Tuning a minibinder against a bacterial Bro-N domain-containing protein

Target sequence: MKQELAIFEGFKIRRIYDEDTETWYFSVVDIIRVLTQQPDYQAARNYWKVLKNRIAKEGSQVVTNCNQLKMEASDGKKYKTDAADPETLLRLIQSVPSPKAEPTISR

Starting binder: MRELMESLIEFSRELSEEARKRKNLSPEEKRELEALFKSFERDLYALARIAGEDADGTVFGNAFLRFLIALYRLLNFLRRRRRQ

Predicted complex (target, then binder):
Amino acid sequence: MKQELAIFEGFKIRRIYDEDTETWYFSVVDIIRVLTQQPDYQAARNYWKVLKNRIAKEGSQVVTNCNQLKMEASDGKKYKTDAADPETLLRLIQSVPSPKAEPTISR
Amino acid sequence: MRELMESLIEFSRELSEEARKRKNLSPEEKRELEALFKSFERDLYALARIAGEDADGTVFGNAFLRFLIALYRLLNFLRRRRRQ
Repeated sequence: MKQELAIFEGFKIRRIYDEDTETWYFSVVDIIRVLTQQPDYQAARNYWKVLKNRIAKEGSQVVTNCNQLKMEASDGKKYKTDAADPETLLRLIQSVPSPKAEPTISR
Repeated sequence: MRELMESLIEFSRELSEEARKRKNLSPEEKRELEALFKSFERDLYALARIAGEDADGTVFGNAFLRFLIALYRLLNFLRRRRRQ
């Protein structure tokens, strides 16, 4: 599997195409950053950490459907990263935000 | 692929219905909803066409990203404004 970098609205989104399954896997944190407009990668990681925990506690299997794939970080090294295929991403965005717990700073 | 697209089309129908229910929107909110829905539909149709072809995987990946983000923005707007 070979990592690619997509650019969307100035955001860098890491993705890997698995030729055996003909499936794209996208870095969940990178997707979260675009969706929630986080100022940097670390903020997006923190947002995902909180959301991931909440989704798991609500009994959703979305988190367990994510794969851990090694992806290159900004320092040039590869780390295990939550990655999701299209179907998992579609389910994930339905949980971001939750109707009861929309993350907002203005409170 | 076919099953994913069928699910998306059905979900799009649901979203269209929810969008039509919004009645107490300011002029600015109305413009935002129309823009979000237009982007969503455009990206959905583009994705559906590409999924029905034997397109390059990079083409599909890019189309999916555009659609995913457009869908999220529409969903986020509708969920905030569900208090009608």

The site is a hydrophobic patch where the target's helices (Ile31, Val34, Leu35, Leu89, Leu90, Ile93) meet its strands (Phe8, Ile13, Trp24, Phe26), with polar Glu9, Arg15 and Gln94 around the rim. The binder lays its third helix across this patch, and every swap below is in that helix. All structures and effects are computed by modelling the complex, and none is measured. Each round makes one swap in the incumbent, meaning the best design so far.

1. Asn62 to Asp. The binder's Asn62 hydrogen-bonds to target Arg15. Computed for this swap: essentially unaltered binding, so the incumbent stays. Asp turns the hydrogen bond into a salt bridge. That sounds like an upgrade, but a charge costs more to pull away from water, which may cancel the benefit.

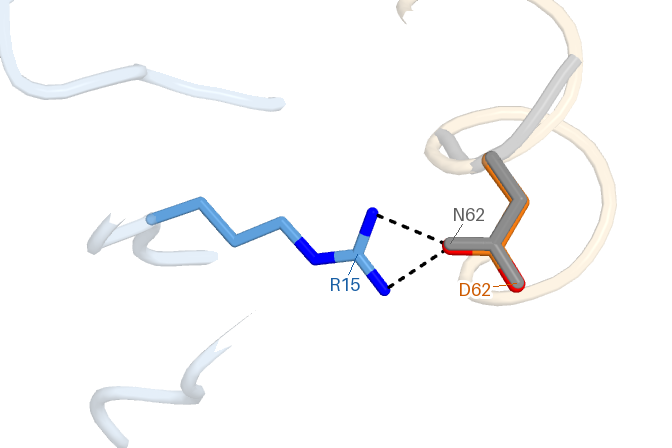
Asn62 to Asp beside target Arg15, with the old side chain in gray, the new one in orange and target residues in blue. Here and below, any dashes link polar atoms that lie close in one sampled model; only those that persist from model to model count as bonds in the text.

2. Ile69 to Val. Ile69 sits against the target's Phe8 and Val34. Predicted affinity is neither gained nor lost, and the swap is set aside. Val keeps the same partners, while binder Phe60 picks up target Trp24 and the backbone of binder Gly61 bonds to target Arg15. Val branches at the beta carbon just as Ile does, so it probably preserves the shape that matters.

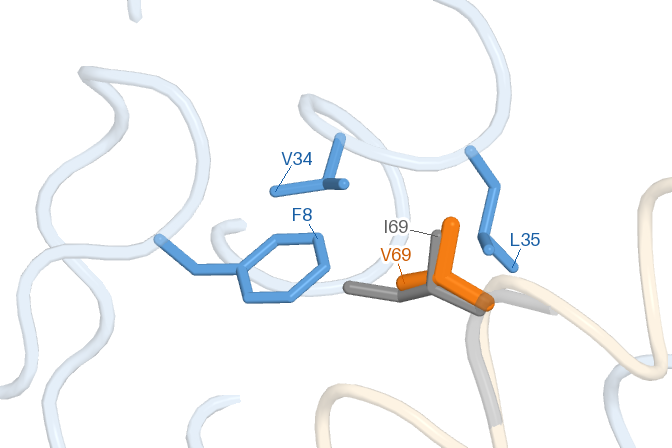
Ile69 to Val, with target Phe8, Val34 and Leu35.

3. Leu65 to Thr. Leu65 rests on Ile13 and Phe26 in the target's strands. With Thr included, the binder is expected to underperform the incumbent, so Leu stays. Thr trades those partners for target Phe8, and binder Phe64 and Leu68 both lose target Leu90. New contacts farther off don't make up for it. A short side chain with a hydroxyl is likely a poor filler for this greasy spot.

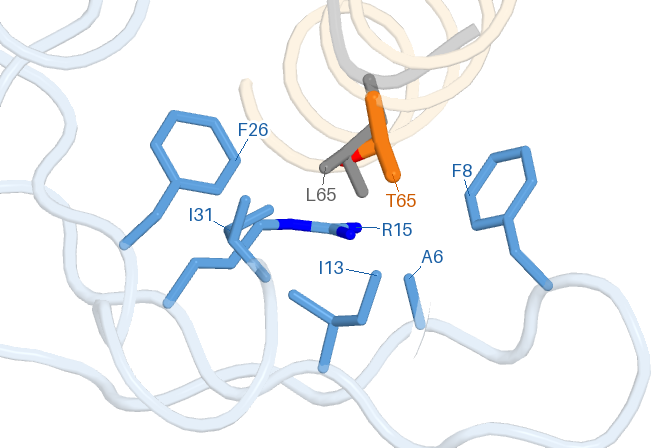
Leu65 to Thr, with target residues including Phe8, Ile13 and Phe26.

4. Arg80 to Tyr. Arg80, near the binder's C-terminus, has no lasting contact with the target. My read on the prediction: probably no real difference, and the incumbent stands. Tyr only grazes target Glu102, which seems too little contact for a ring to pay off.

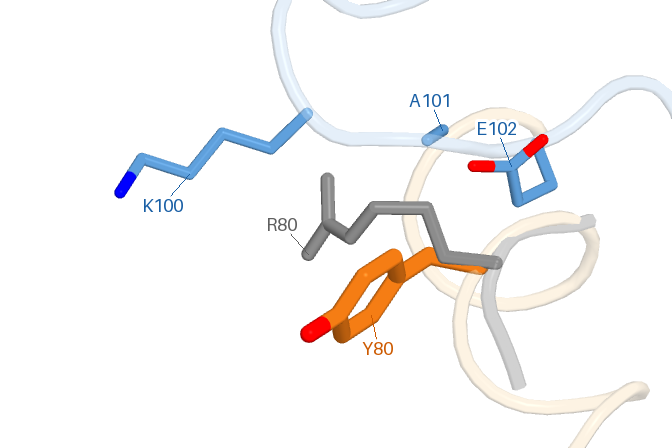
Arg80 to Tyr, near target Lys100, Ala101 and Glu102.

5. Phe67 to Met. Phe67 just brushes target Leu90. According to the structural model, the swap leaves binding about where it was, and Phe is retained. Met makes the same glancing contact. This position appears to lie beside the interface, where either hydrophobic side chain will do.

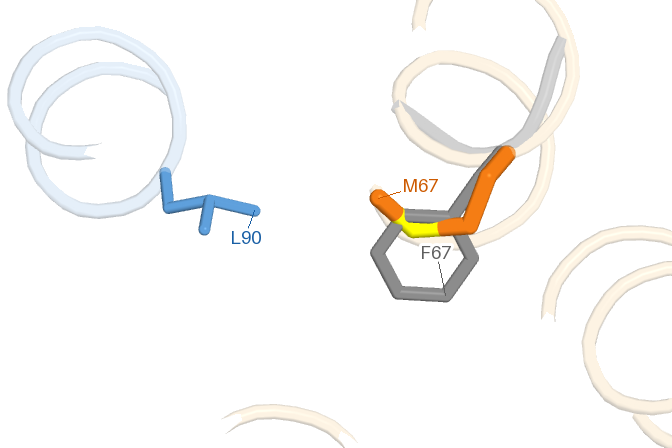
Phe67 to Met, next to target Leu90.

6. Leu75 to Met. Leu75 leans on target Ile93. The computed result is much the same binding, so the incumbent is unchanged. The longer, more flexible Met keeps Ile93 and also reaches target Gln94. Touching an extra residue is apparently not enough in itself.

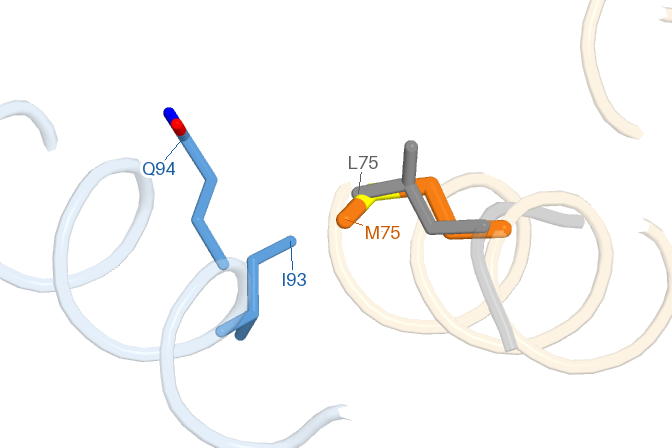
Leu75 to Met, with target Ile93 and Gln94.

7. Leu68 to Thr. Leu68 nestles among the target's Ile31, Leu89, Leu90 and Ile93. Predicted affinity is lost as a result of the swap, and it is dropped. Thr still meets Leu89 and Ile93 but no longer reaches Ile31 or Leu90. It probably leaves the pocket underfilled while placing a hydroxyl among side chains that cannot hydrogen-bond to it.

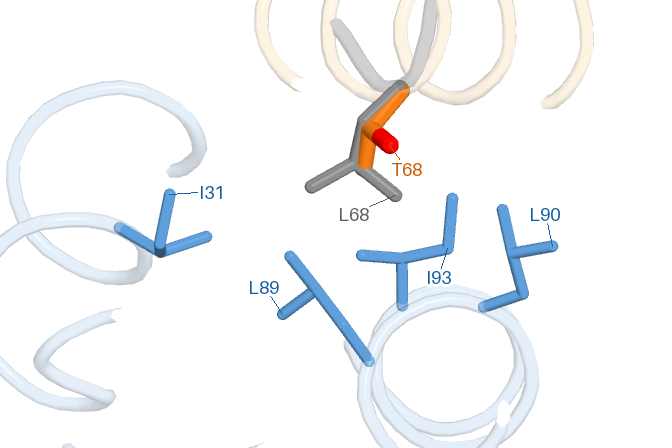
Leu68 to Thr, among target Ile31, Leu89, Leu90 and Ile93.

8. Arg79 to Asn. Arg79 lies along target Gln94 and hydrogen-bonds to its backbone. With Asn in place, the binder should track the incumbent closely in the model, so Arg stays. Asn gives up Gln94 and only skims target Thr104, and binder Leu65 slips off target Phe26. The lost hydrogen bond is probably worth little, since water can replace it at the rim.

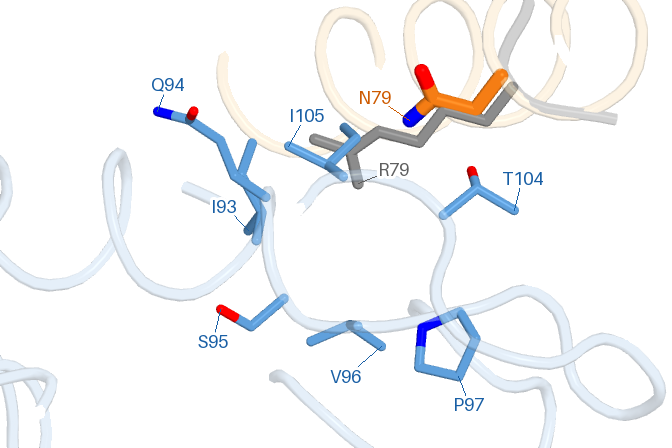
Arg79 to Asn, with the target's Ile93 to Pro97 stretch, Thr104 and Ile105.

9. Phe64 to Lys. The ring of Phe64 fits among target Phe26, Pro86, Leu89 and Leu90. Here I read the prediction as a large loss in affinity, and the swap is discarded. The model can no longer place the binder with confidence, so there are no new contacts to trust. The likely cause is replacing a broad aromatic anchor with a charge that has no partner in this nonpolar pocket.

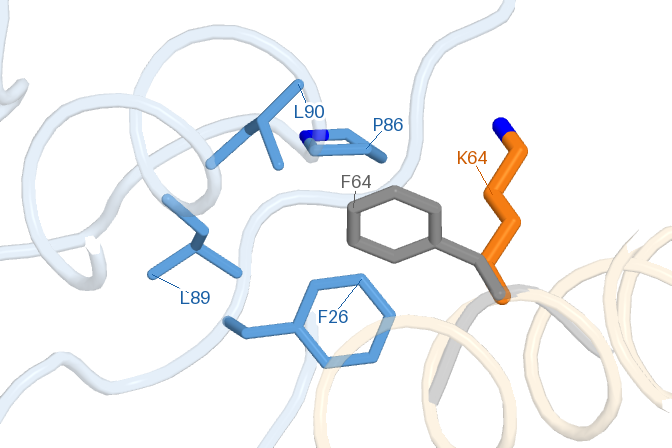
Phe64 to Lys, with target Phe26, Pro86, Leu89 and Leu90.

10. Leu75 to Ile. The incumbent's Leu75 contacts target Ile93. The model has binding essentially unaffected, and Leu remains. Ile makes only faint contact with Ile93, which suggests that close packing between these two positions contributes little.

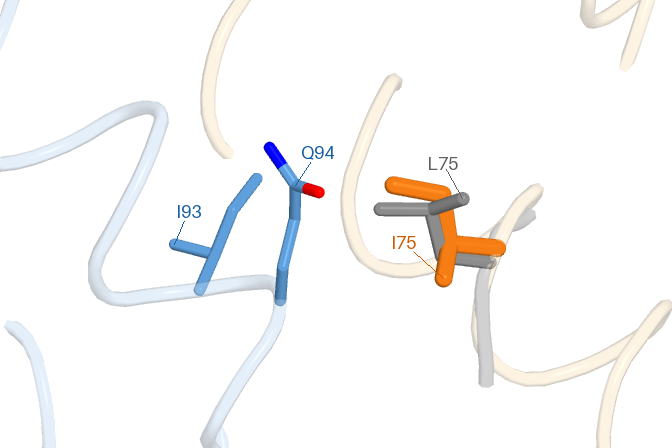
Leu75 to Ile, with target Ile93 and Gln94.

11. Leu65 to Glu. Leu65 covers target Ile13 and Phe26. Computed for Glu: far weaker binding, so the incumbent holds. Glu stays against Phe26 and forms a salt bridge with target Arg15, but the whole binder shifts. Binder Asn62 loses its bond to Arg15, Arg66 leaves target Phe8, and Leu68 leaves target Leu89, while new contacts form from the binder's first helix and its Leu47. My inference is that the salt bridge cannot repay putting a charge on a hydrophobic surface and disturbing the fit around it.

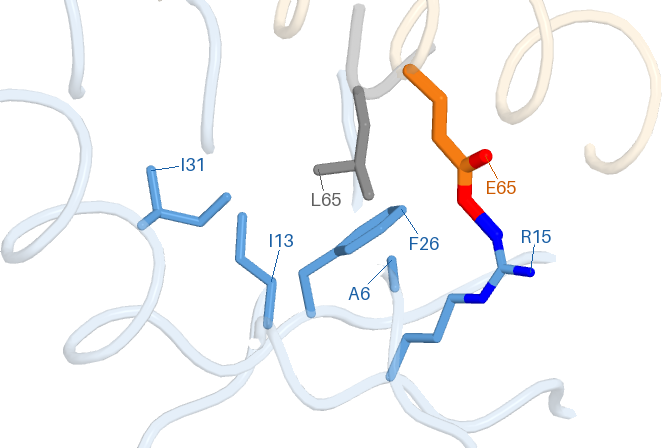
Leu65 to Glu, with target residues including Ile13, Arg15 and Phe26.

12. Arg79 to Glu. Arg79 contacts target Gln94, including the hydrogen bond to its backbone. Modelled affinity neither rises nor falls appreciably, and the swap is not kept. Glu finds no stable partner, and binder Leu65 again loses target Phe26. With both Asn and a charge reversal tolerated, the interface seems not to depend on this arginine.

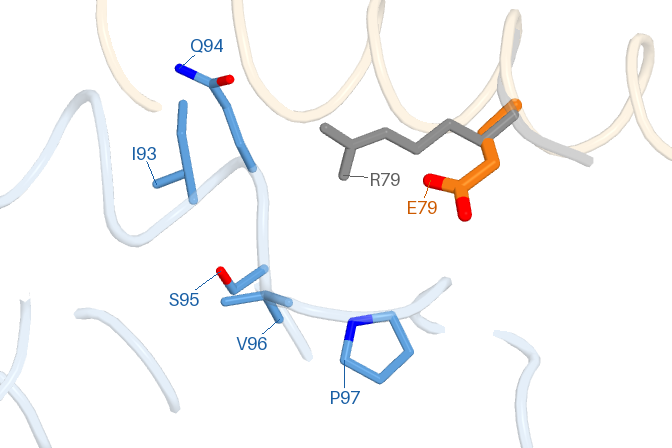
Arg79 to Glu, beside the target's Ile93 to Pro97 stretch.

13. Leu75 to Trp. Leu75 has target Ile93 as its partner. Carrying Trp, the binder is predicted to run level with the incumbent, which stays. The indole lies against target Gln94 instead. Binder Asn76 gains target Pro99, and binder Arg79 gains target Ser98 but loses its bond to the Gln94 backbone. There seems to be room for a large ring, with the changes roughly cancelling.

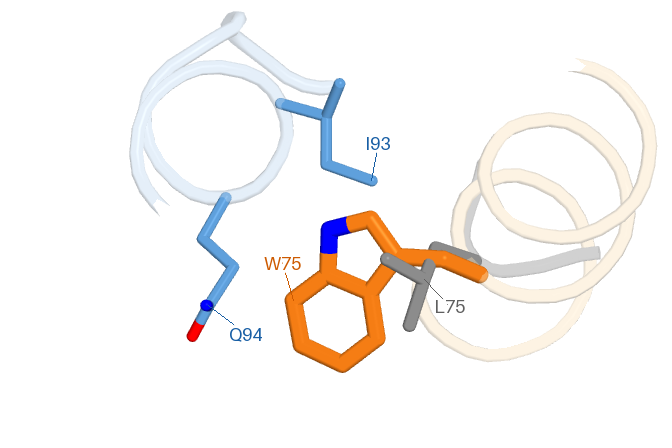
Leu75 to Trp, with target Ile93 and Gln94.

14. Leu65 to Phe. Leu65 is seated on target Ile13 and Phe26. My reading of the model: probably a loss in affinity, so Leu is kept. Phe holds both partners and adds target Phe8 and Ile31. Binder Phe11 also gains target Gln94, but binder Leu68 loses target Leu90. The ring may be bulky enough to prop the helix out of its best seat. Taken with Thr and Glu, this suggests size matters here as well as hydrophobicity.

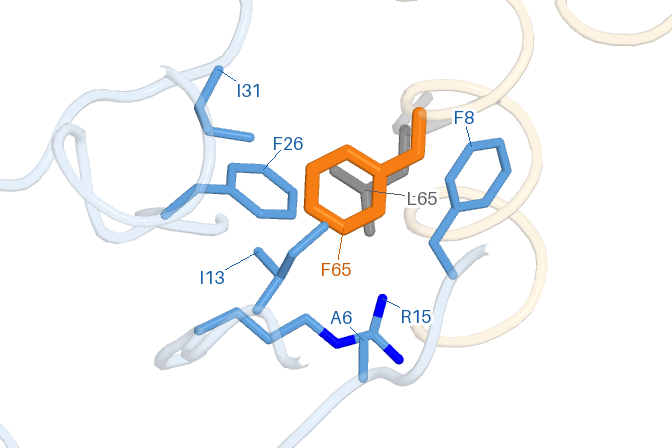
Leu65 to Phe, with target residues including Phe8, Ile13, Phe26 and Ile31.

15. Leu75 to Tyr. Once more the starting point is Leu75 against target Ile93. According to the model, the swap increases binding, and this design becomes the incumbent. Tyr lies against target Gln94. In the binder's first helix, Leu4 gains target Pro86 and Phe11 gains Gln94, while the backbone of binder Gly61 bonds to target Arg15. Binder Phe64 loses target Leu90, and Arg79 loses its bond to the Gln94 backbone. Tyr may let the whole binder settle better, but Met and Trp reach Gln94 too, so the contacts don't fully explain its advantage.

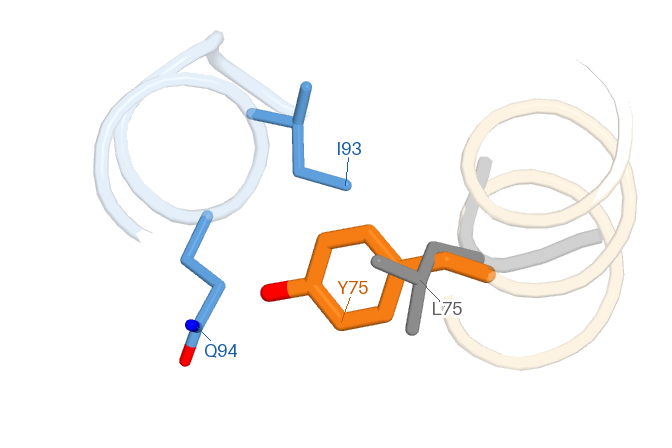
Leu75 to Tyr, with target Ile93 and Gln94.

16. Ile69 to Leu. In the Tyr75 incumbent, Ile69 touches target Phe8 and Val34. The computation gives weaker binding, so Ile stays. Leu keeps Phe8 but exchanges Val34 for target Glu9. Binder Leu65 gains Phe8 and Arg79 recovers its bond to target Gln94, while Gly61 loses its bond to target Arg15. Since Val was tolerated, beta branching may be what holds this side chain against Val34.

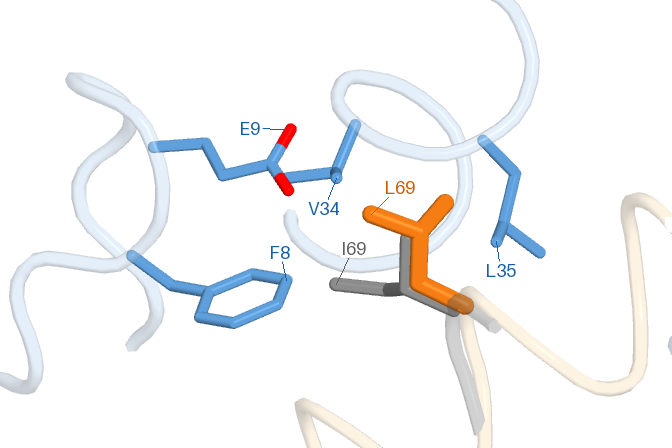
Ile69 to Leu, with target Phe8, Glu9, Val34 and Leu35.

17. Gly57 to Pro. Gly57, at the start of the third helix, makes a backbone hydrogen bond to target Trp24. Predicted affinity is gained, and the design with both Pro57 and Tyr75 takes over. Pro preserves that bond and sets its ring against target Tyr17 and Trp24, though binder Leu65 loses target Phe26. Proline pairs well with aromatic rings and suits the first turn of a helix, so added packing and a stiffer backbone could both contribute.

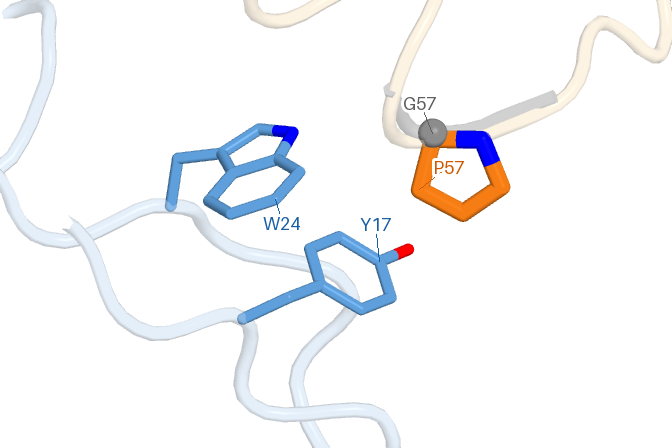
Gly57 to Pro, with target Tyr17 and Trp24.

18. Leu65 to Ile. In this incumbent, Leu65 rests only on target Ile13. With Ile included, the binder is expected to keep pace with the incumbent, so Leu remains. Ile contacts target Phe8 and Phe26 instead. It is the only replacement tried here that matches Leu in both size and hydrophobicity, which is probably why it is tolerated.

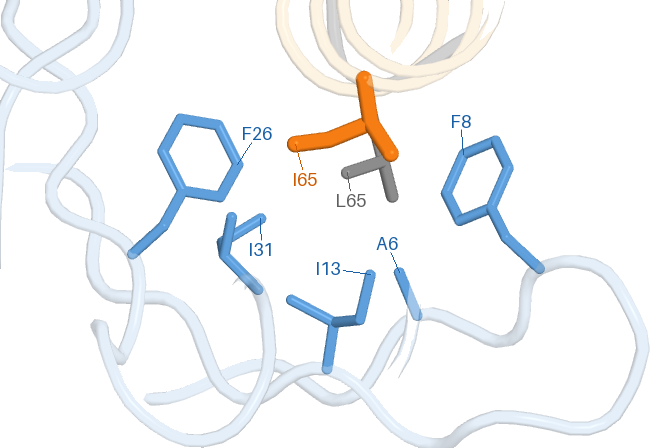
Leu65 to Ile, with target residues including Phe8, Ile13 and Phe26.

The best design overall carries Leu75 to Tyr and Gly57 to Pro. It is predicted to bind far better than the starting binder, with a confidently modelled interface.

Final binder: MRELMESLIEFSRELSEEARKRKNLSPEEKRELEALFKSFERDLYALARIAGEDADPTVFGNAFLRFLIALYRLYNFLRRRRRQ

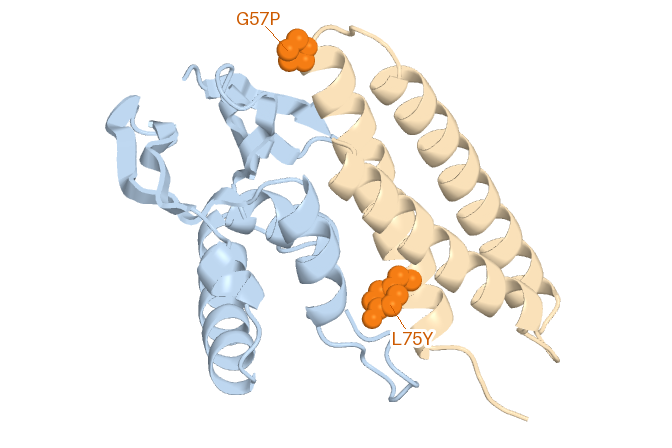
The final complex, with the target in pale blue, the binder in pale orange and the side chains that differ from the start as orange spheres.

So what does this target want? The predictions favor a closely fitted hydrophobic core on the binder: Phe64 against target Phe26, Pro86 and Leu89, and Leu68 against target Ile31, Leu89 and Ile93. Position 65 does best with a medium aliphatic side chain, Leu or Ile, and position 69 with beta-branched Ile or Val. Binder Leu71 and Tyr72 also cover target Ile93, and Arg73 pairs with target Glu9, but these were never varied.

The modelled gains come at either end of that core, from Pro57 against target Tyr17 and Trp24, and from Tyr75 against target Gln94, where Met, Ile and Trp bring no benefit. Binder positions 62, 67, 79 and 80 tolerate the swaps tried.

The predictions argue against a charge at binder position 64 or 65, a small polar residue at 65 or 68, Phe at 65 and Leu at 69. Extra contacts or a new salt bridge don't reliably raise predicted affinity, so check what a swap does to the fit of its neighbors.